Design review of a minibinder against a DUF3304 domain-containing protein

The starting design is a 66-residue minibinder that rests its N-terminal loop, its first two helices and the loop after them against a DUF3304 domain-containing protein from Burkholderiaceae. None of these binders has been made or tested, and all structures and effects on binding are predictions.

Target sequence: MKNIKRWGSLLLLAGVTVFAVGRACSQETYGPYHVTGYNYTDRNIAAFDIDDFGAGYSRAHKIGGGGGITCCLDIPKHAKTLHIKVALGLTWEQFDKNLPNETYETDIPVPDLPNKHEGYIEFHFLPGRKIEAKWVDFPTTPHIPSATS

Starting design: MEEINLDTPEGRLRFYKKILEQLEKGNKSRAESEAAFYDLFDKDMSPEELIESVRRNIEEVLEEIQ

The predicted pose of the binder on its target:
């Protein structure tokens, strides 16, 4: 009988401008870039950070990354690497036993940035805790295989 | 090792029951952190408001399963 759900309004406030107001002192950075993650592993990514920028989450086995798009990352012009911190999603055992999330960190090269002022940086989380980053002008939404049987 | 899966009503029910159990035991830190992390509840809620919200969500999920 009662099947009316409060469909959460999905407010995409992507129009929030992050132009030079926060960067008025210098043009020492490239960006701002949108960020998204694609998770090709069997573990949820509960959070990932690029340097000190919180990029959100990326669920396993979801087309389009399962976590949406986060704005906005600025990349220092002199940076050669990005430091990535990943917190993996909890298992039931970790939740039941009040254990901390499993985490890992790695440095990856700053990708080629064909546009210095806008675009998306896609982070691909691969098996073996490997991470690849690419700049794109429009999200690619790659095929991500379903969970194995 | 079984991951928490909130894509199914059964997974949501299991998660909400565990959240409620922790909140009622006074183990609020983990329960509030996980609820806020999954963006399932307003993280400005008092603990009492969170408990009531979780109970309502359990009722809704039980209706989905039926």
């Amino acid at each position: 009988m009662k099947n009316i759900k409060r469909w959460g309004s999905l407010l995409l406030l992507a129009g929030v401008t992050v132009f030079a107001v926060g960067r008025a002192c210098s043009q020492e950075t490239y960006g701002p870039y949108h960020v998204t993650g694609y998770n090709y592993t069997d573990r949820n990514i509960a959070a990932f950070d690029i340097d000190d920028f919180g990029a959100g989450y990326s669920r396993a086995h979801k087309i389009g990354g399962g976590g949406g798009i986060t704005c906005c990352l600025d990349i220092p012009k002199h940076a050669k690497t990005l430091h990535i911190k990943v917190a993996l999603g909890l298992t039931w055992e970790q939740f039941d036993k009040n254990l901390p999330n499993e985490t890992y960190e790695t440095d990856i090269p700053v990708p080629d940035l064909p546009n210095k002022h806008e675009g998306y940086i896609e982070f691909h989380f691969l098996p073996g805790r490997k991470i690849e980053a690419k700049w794109v002008d429009f999200p690619t939404t790659p095929h991500i295989p379903s969970a194995t049987s | 090792m079984e991951e928490i899966n909130l894509d199914t009503p059964e997974g949501r029910l299991r998660f909400y029951k565990k959240i409620l159990e922790q909140l009622e035991k006074g183990n609020k830190s983990r329960a509030e952190s996980e609820a806020a992390f999954y963006d399932l509840f307003d993280k400005d809620m008092s603990p009492e408001e969170l408990i009531e919200s979780v109970r309502r969500n359990i009722e809704e999920v039980l209706e989905e399963i039926q």

The binder's Ile4 lies against target Leu90, Thr91, Trp92 and Phe95, while Glu2 and Glu3 hydrogen-bond to Trp92 through their backbones. From helix 1, Arg14 and Phe15 touch target Trp92, Lys18 and Ile19 touch Phe95, and Lys18 pairs with Asp96. Helix 2 brings Arg30 and Glu34 against target Leu90. Farther out, binder Phe37 meets target Ala46 and Tyr57, and binder Asp7 pairs with target Lys62. Each candidate mutates the binder and is compared with its parent, the best design so far.

The first candidate, Arg14Val, underperforms the starting design in silico. Arginine lays a long side chain against target Trp92, which a short, branched valine may be unable to match. The mutant cannot be placed reliably on the target, so its contacts are unknown.

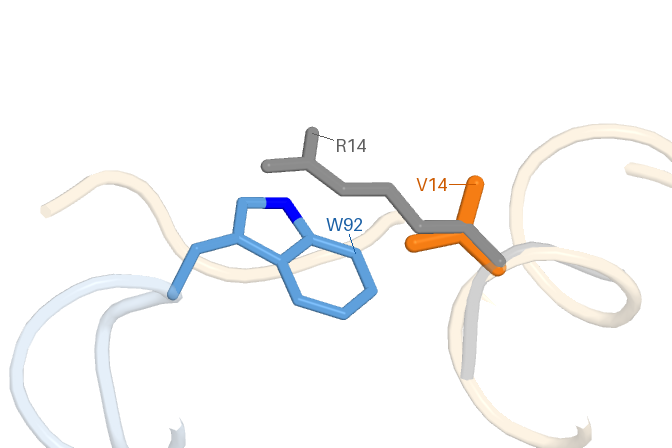
Arg14Val beside target Trp92, with the variant overlaid on the parent's pose, the old side chain in gray, the new in orange and the target in blue. Dashes in these pictures mark polar contacts in a single prediction; the description keeps to bonds found in a majority of the models.

Ile19Val, farther along helix 1, leaves the predicted stability of the complex about the same. Isoleucine rests on target Phe95, whereas valine, one carbon smaller, only grazes it, and binder Glu3 loses its backbone hydrogen bond to target Trp92. Close packing at position 19 appears to matter little, and the parent stays.

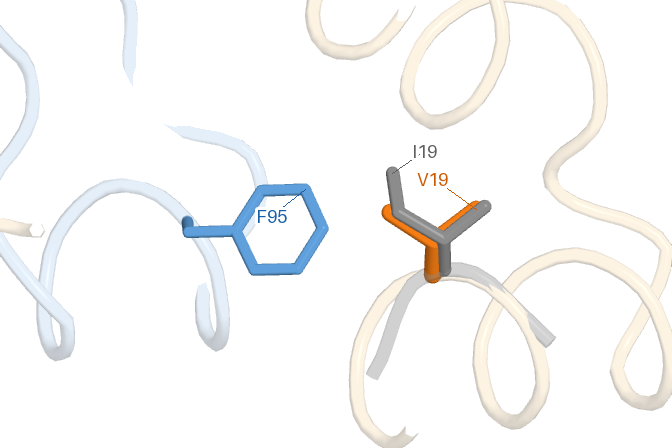
Ile19Val beside target Phe95.

Glu3Asp, in the N-terminal loop, is predicted to destabilize the complex. Glutamate lies against target Arg43 and bonds to Trp92 through its backbone. Aspartate holds the same charge closer to the main chain, but with no dependable pose for it, contacts cannot explain the loss.

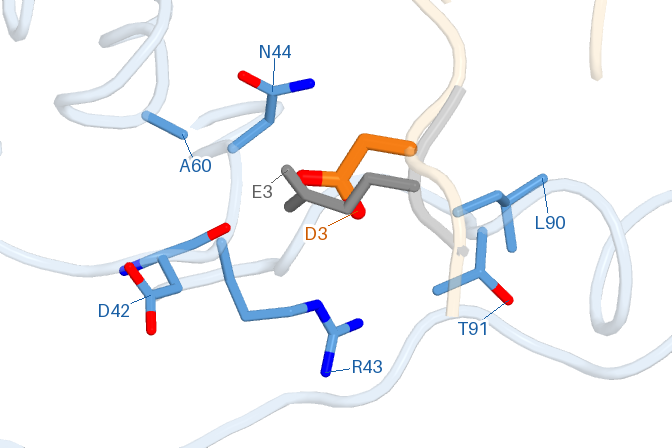
Glu3Asp among target Asp42, Arg43, Asn44, Leu90 and Thr91.

With Glu34Gln in helix 2, the candidate outperforms its parent in silico. Both side chains lie against target Leu90 and Phe95, and a neutral amide is probably easier than a charge to shelter beside these hydrophobic groups. Binder Glu3 also trades its backbone bond to target Trp92 for a hydrogen bond to Asn44 and contact with Gly89. This candidate becomes the parent.

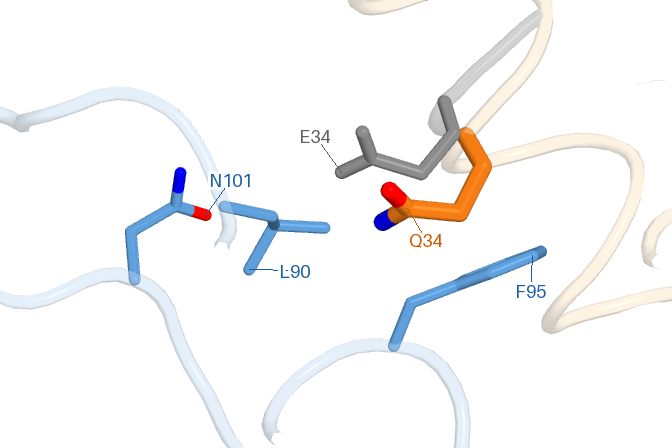
Glu34Gln with target Leu90, Phe95 and Asn101.

The next candidate combines Glu3Asn, Ile4Val, Arg30Phe and Glu63Ala, and is predicted to stabilize the complex greatly. Asn3 gives up glutamate's salt bridge to target Arg43 and hydrogen bonds to Asn44, bonding instead to the Asp42 backbone and, through its own backbone, to Trp92. Val4 keeps a backbone pairing with target Leu90, loses contact with Thr91 and adds a backbone bond to Asn44. Phe30 replaces arginine's hydrogen bonds to target Gln94 and Asn98 with a ring against Leu90, Phe95 and Asn98, plausibly a better match for this largely hydrophobic patch.

Position 63, in helix 3, has no lasting target contact before or after. Elsewhere, binder Arg14 takes over the salt bridge to target Asp96 from Lys18, which now hydrogen-bonds to Asn98 and the Asp96 backbone. The gain cannot be assigned to one mutation, and all four pass into the new parent.

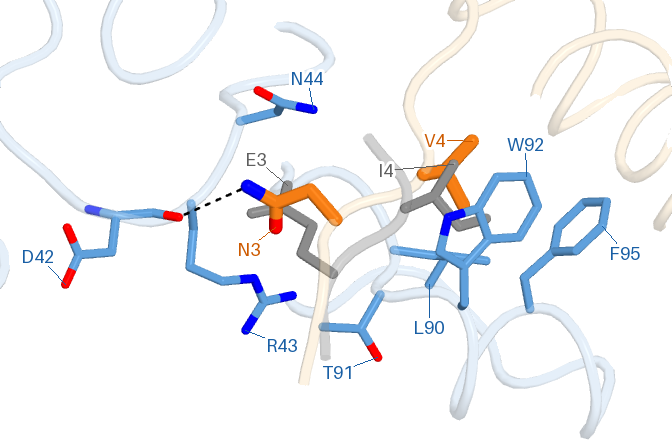
Glu3Asn and Ile4Val with target Asp42, Arg43, Asn44, Leu90, Trp92 and Phe95.

Asn3Tyr underperforms this parent in silico. Tyrosine keeps the backbone bond to target Trp92 and leans on Arg43 and Thr91, but loses the hydrogen bond to the Asp42 backbone and the contact with Asn44. Binder Gln34 also leaves target Leu90. A compact amide seems to suit this polar loop better than a bulky ring.

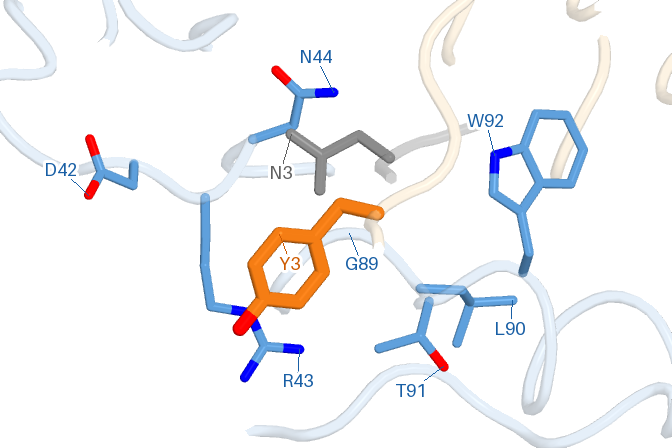
Asn3Tyr among target Asp42, Arg43, Asn44, Thr91 and Trp92.

Gly11Met, in helix 1, makes no appreciable difference in silico. Methionine settles against target Trp92, which glycine hardly reaches, while binder Phe37 loses contact with target Ala47 and Ala87. The changes may offset each other, and Gly11 stays.

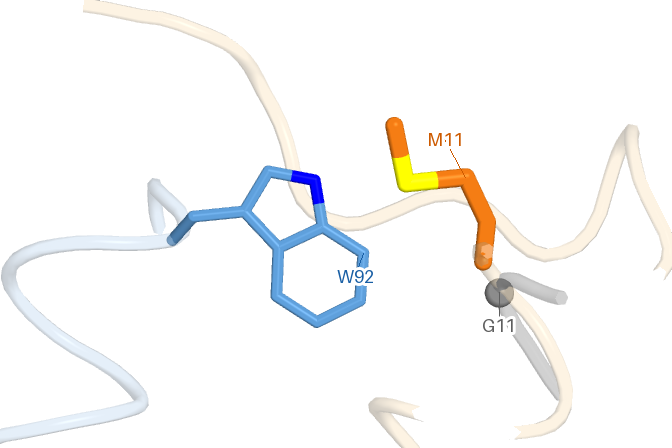
Gly11Met beside target Trp92.

Val4Phe is predicted to destabilize the complex. Phenylalanine keeps valine's backbone bonds and its contacts with target Leu90, Trp92 and Phe95, and adds Thr91. However, binder Asn3 slips off target Asn44 and binder Lys18 off target Asp96, suggesting that the ring fits only by disturbing the surrounding interface.

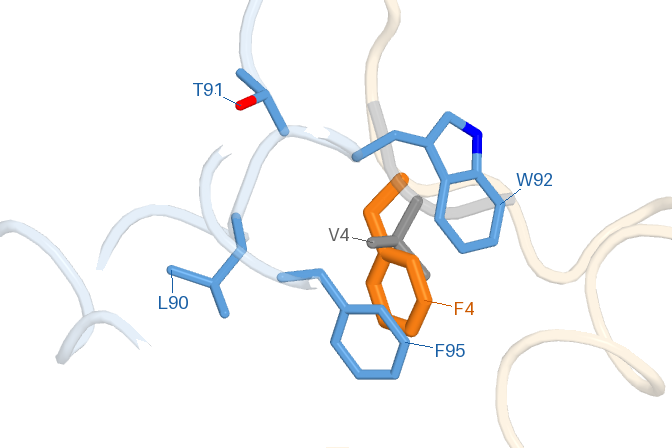
Val4Phe with target Leu90, Thr91, Trp92 and Phe95.

The Phe30Leu candidate underperforms in silico. Where phenylalanine spans target Leu90, Phe95 and Asn98, leucine reaches only Asn98. Hydrogen bonds from binder Val4, Gln22 and Gln34 to target Asn44, Asn98 and Asn101, respectively, also disappear. Hydrophobicity alone seems insufficient here without the ring's reach and flat face.

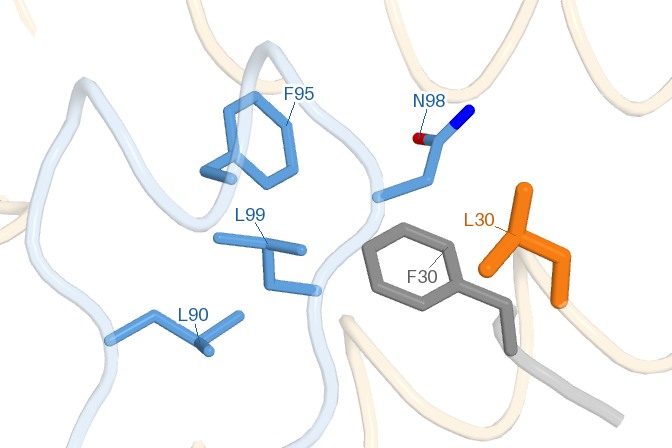
Phe30Leu with target Leu90, Phe95, Asn98 and Leu99.

For Arg14Met, the prediction is a destabilized complex. Methionine still lies against target Trp92 but cannot form the salt bridge to Asp96, and binder Lys18 loses its packing on Asp96 too. This suggests that arginine contributes its charge as well as its length.

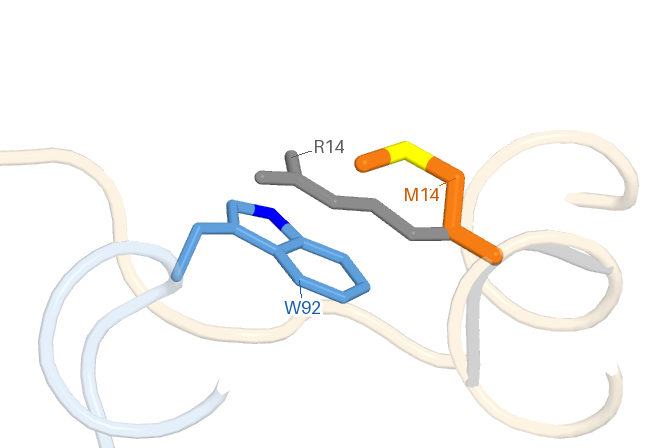
Arg14Met beside target Trp92, with the parent overlaid on the new pose.

Arg14Pro underperforms by a wide margin in silico. Proline touches target Trp92, but the Asp96 salt bridge goes, as does the packing of binder Lys18 on target Asp96 and binder Ile19 on target Phe95. Lacking a backbone amide hydrogen, proline probably also distorts helix 1, which would explain the larger penalty.

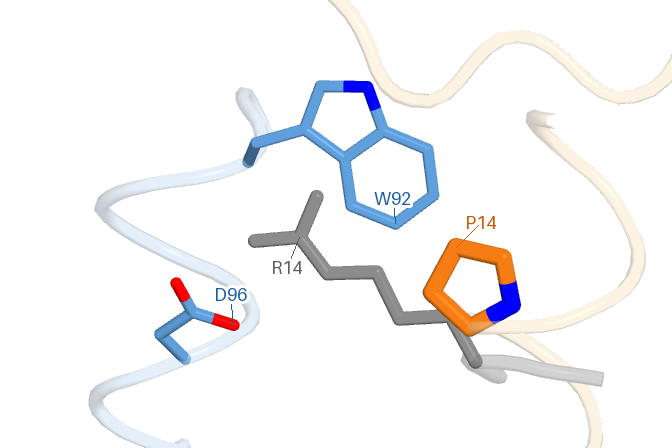
Arg14Pro with target Trp92 and Asp96.

Arg14Gly is predicted to destabilize the complex as well. With no side chain, the position only brushes target Trp92 and Phe95 and offers nothing to Asp96. Glycine's flexibility may also loosen the helix, and the parent keeps Arg14.

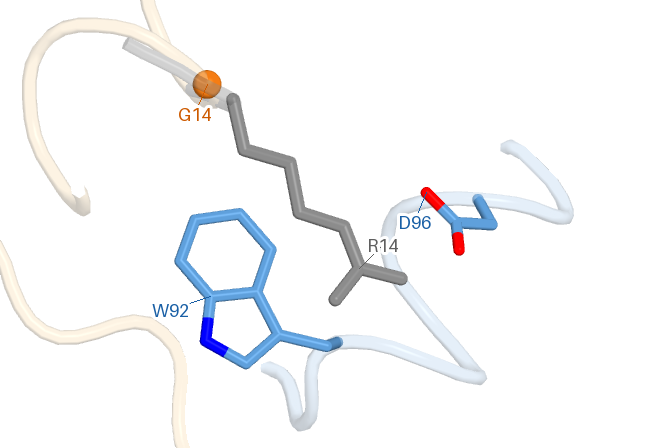
Arg14Gly with target Trp92 and Asp96.

Together, Asn3Glu, Phe15Ile, Ser33Asn and Phe37Asp are predicted to destabilize the complex severely. Glu3 regains its salt bridge to target Arg43 and hydrogen bonds to Asn44, and Ile15 touches target Trp92 as well as Phe95. However, Asn33 loses serine's slight contact with target Asn101, and Asp37 keeps none of phenylalanine's contacts with target Ala46, Ala47, Ala87 and Asn101. Binder Val4 and Asp7 also lose their bonds to target Asn44 and Lys62. A charge may be unwelcome by the alanine patch, but the four effects cannot be separated, and none of the mutations is kept.

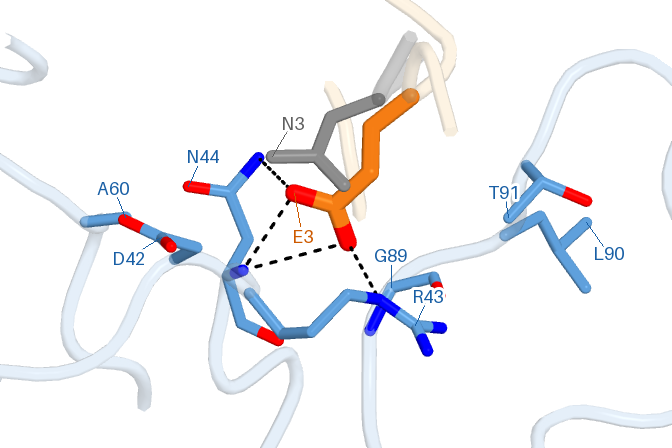
Asn3Glu among target Asp42, Arg43, Asn44 and Leu90.

A candidate carrying Glu2Ala, Arg14Lys, Ile19Tyr and Phe30Ala underperforms in silico. Ala2 preserves the backbone pairing with target Trp92, and Lys14 preserves both the Trp92 contact and the Asp96 salt bridge. Tyr19 leaves target Phe95, while Ala30 stays near Phe95 and Asn98 but no longer reaches Leu90. The binder shifts, losing hydrogen bonds from Lys18 and Gln22 to target Asn98 and from Gln34 to target Asn101. Removing the ring at position 30 may contribute, as Phe30Leu suggests, though this candidate does not isolate it.

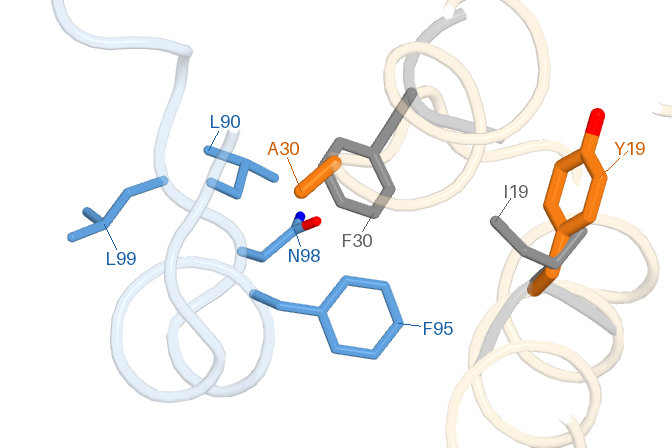
Phe30Ala and Ile19Tyr with target Leu90, Phe95, Asn98 and Leu99, with the parent overlaid on the new pose.

Phe37Asn, in the loop after helix 2, is predicted to stabilize the complex. Asparagine gives up target Ala47 and Ala87, stays against Ala46 and hydrogen-bonds to Asn101. The neighboring binder Tyr38 now touches target Asn44 and pairs backbone to backbone with Ala46, so the smaller residue may let the loop settle closer. Binder Lys18 gains a bond to the target's Phe95 backbone, although binder Asn3, Lys18 and Ile19 lose some packing. Asn37 is carried forward in the new parent.

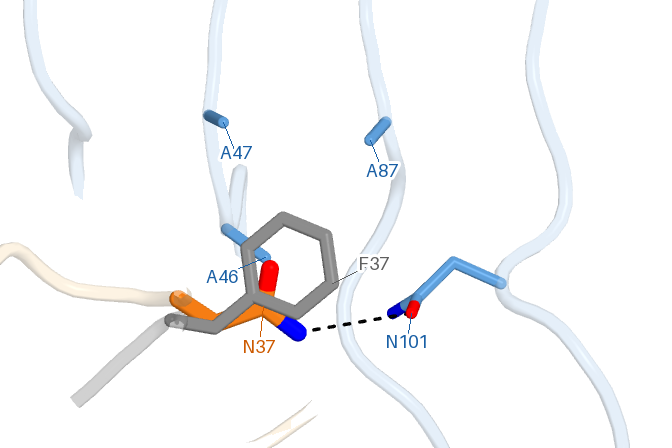
Phe37Asn with target Ala46, Ala47, Ala87 and Asn101.

Leu6Glu, in the N-terminal loop, underperforms that parent in silico. Leucine scarcely meets target Arg59, whereas glutamate forms a salt bridge with it. Binder Ile19 regains target Phe95 and binder Tyr38 bonds to target Asn44, but Asn37 loses its hydrogen bond to target Asn101. These contacts, mostly gains, do not readily explain the result.

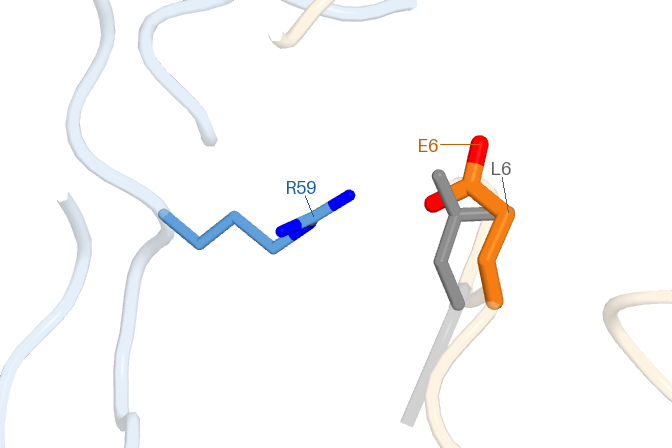
Leu6Glu beside target Arg59.

The best design overall is the Phe37Asn candidate, which carries Glu3Asn, Ile4Val, Arg30Phe, Glu34Gln, Phe37Asn and Glu63Ala and far outperforms the starting design in silico.

Final design: MENVNLDTPEGRLRFYKKILEQLEKGNKSFAESQAANYDLFDKDMSPEELIESVRRNIEEVLAEIQ

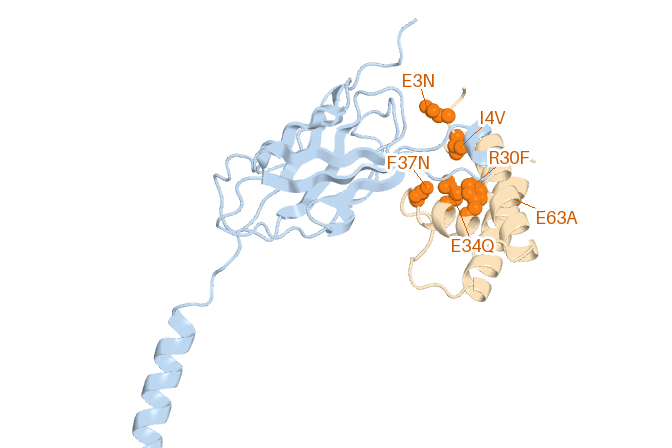
The final complex, with the target in pale blue, the binder in pale orange and side chains that differ from the start as orange spheres.

The predictions favor a binder that covers target Leu90, Trp92 and Phe95 and surrounds them with polar bonds. On the binder, that means a compact hydrophobic residue such as valine at position 4, an aromatic ring at 30, neutral glutamine at 34, and a long, positive side chain at 14 that reaches both target Trp92 and Asp96. Small amides suit positions 3 and 37, bonding to the target's Asp42 backbone and Asn101. Binder Glu2, Val4 and Tyr38 supply backbone pairing, Lys18 and Gln22 bond to target Asn98, and Asp7 pairs with target Arg59 and Lys62.

The predictions argue against bulky rings at binder positions 3 and 4, aspartate at 3, glutamate at 6 or 34, a smaller aliphatic residue at 30, and uncharged residues at 14, especially proline. Packing at positions 11 and 19 appears to matter little, and an added contact is best judged alongside what the rest of the interface loses.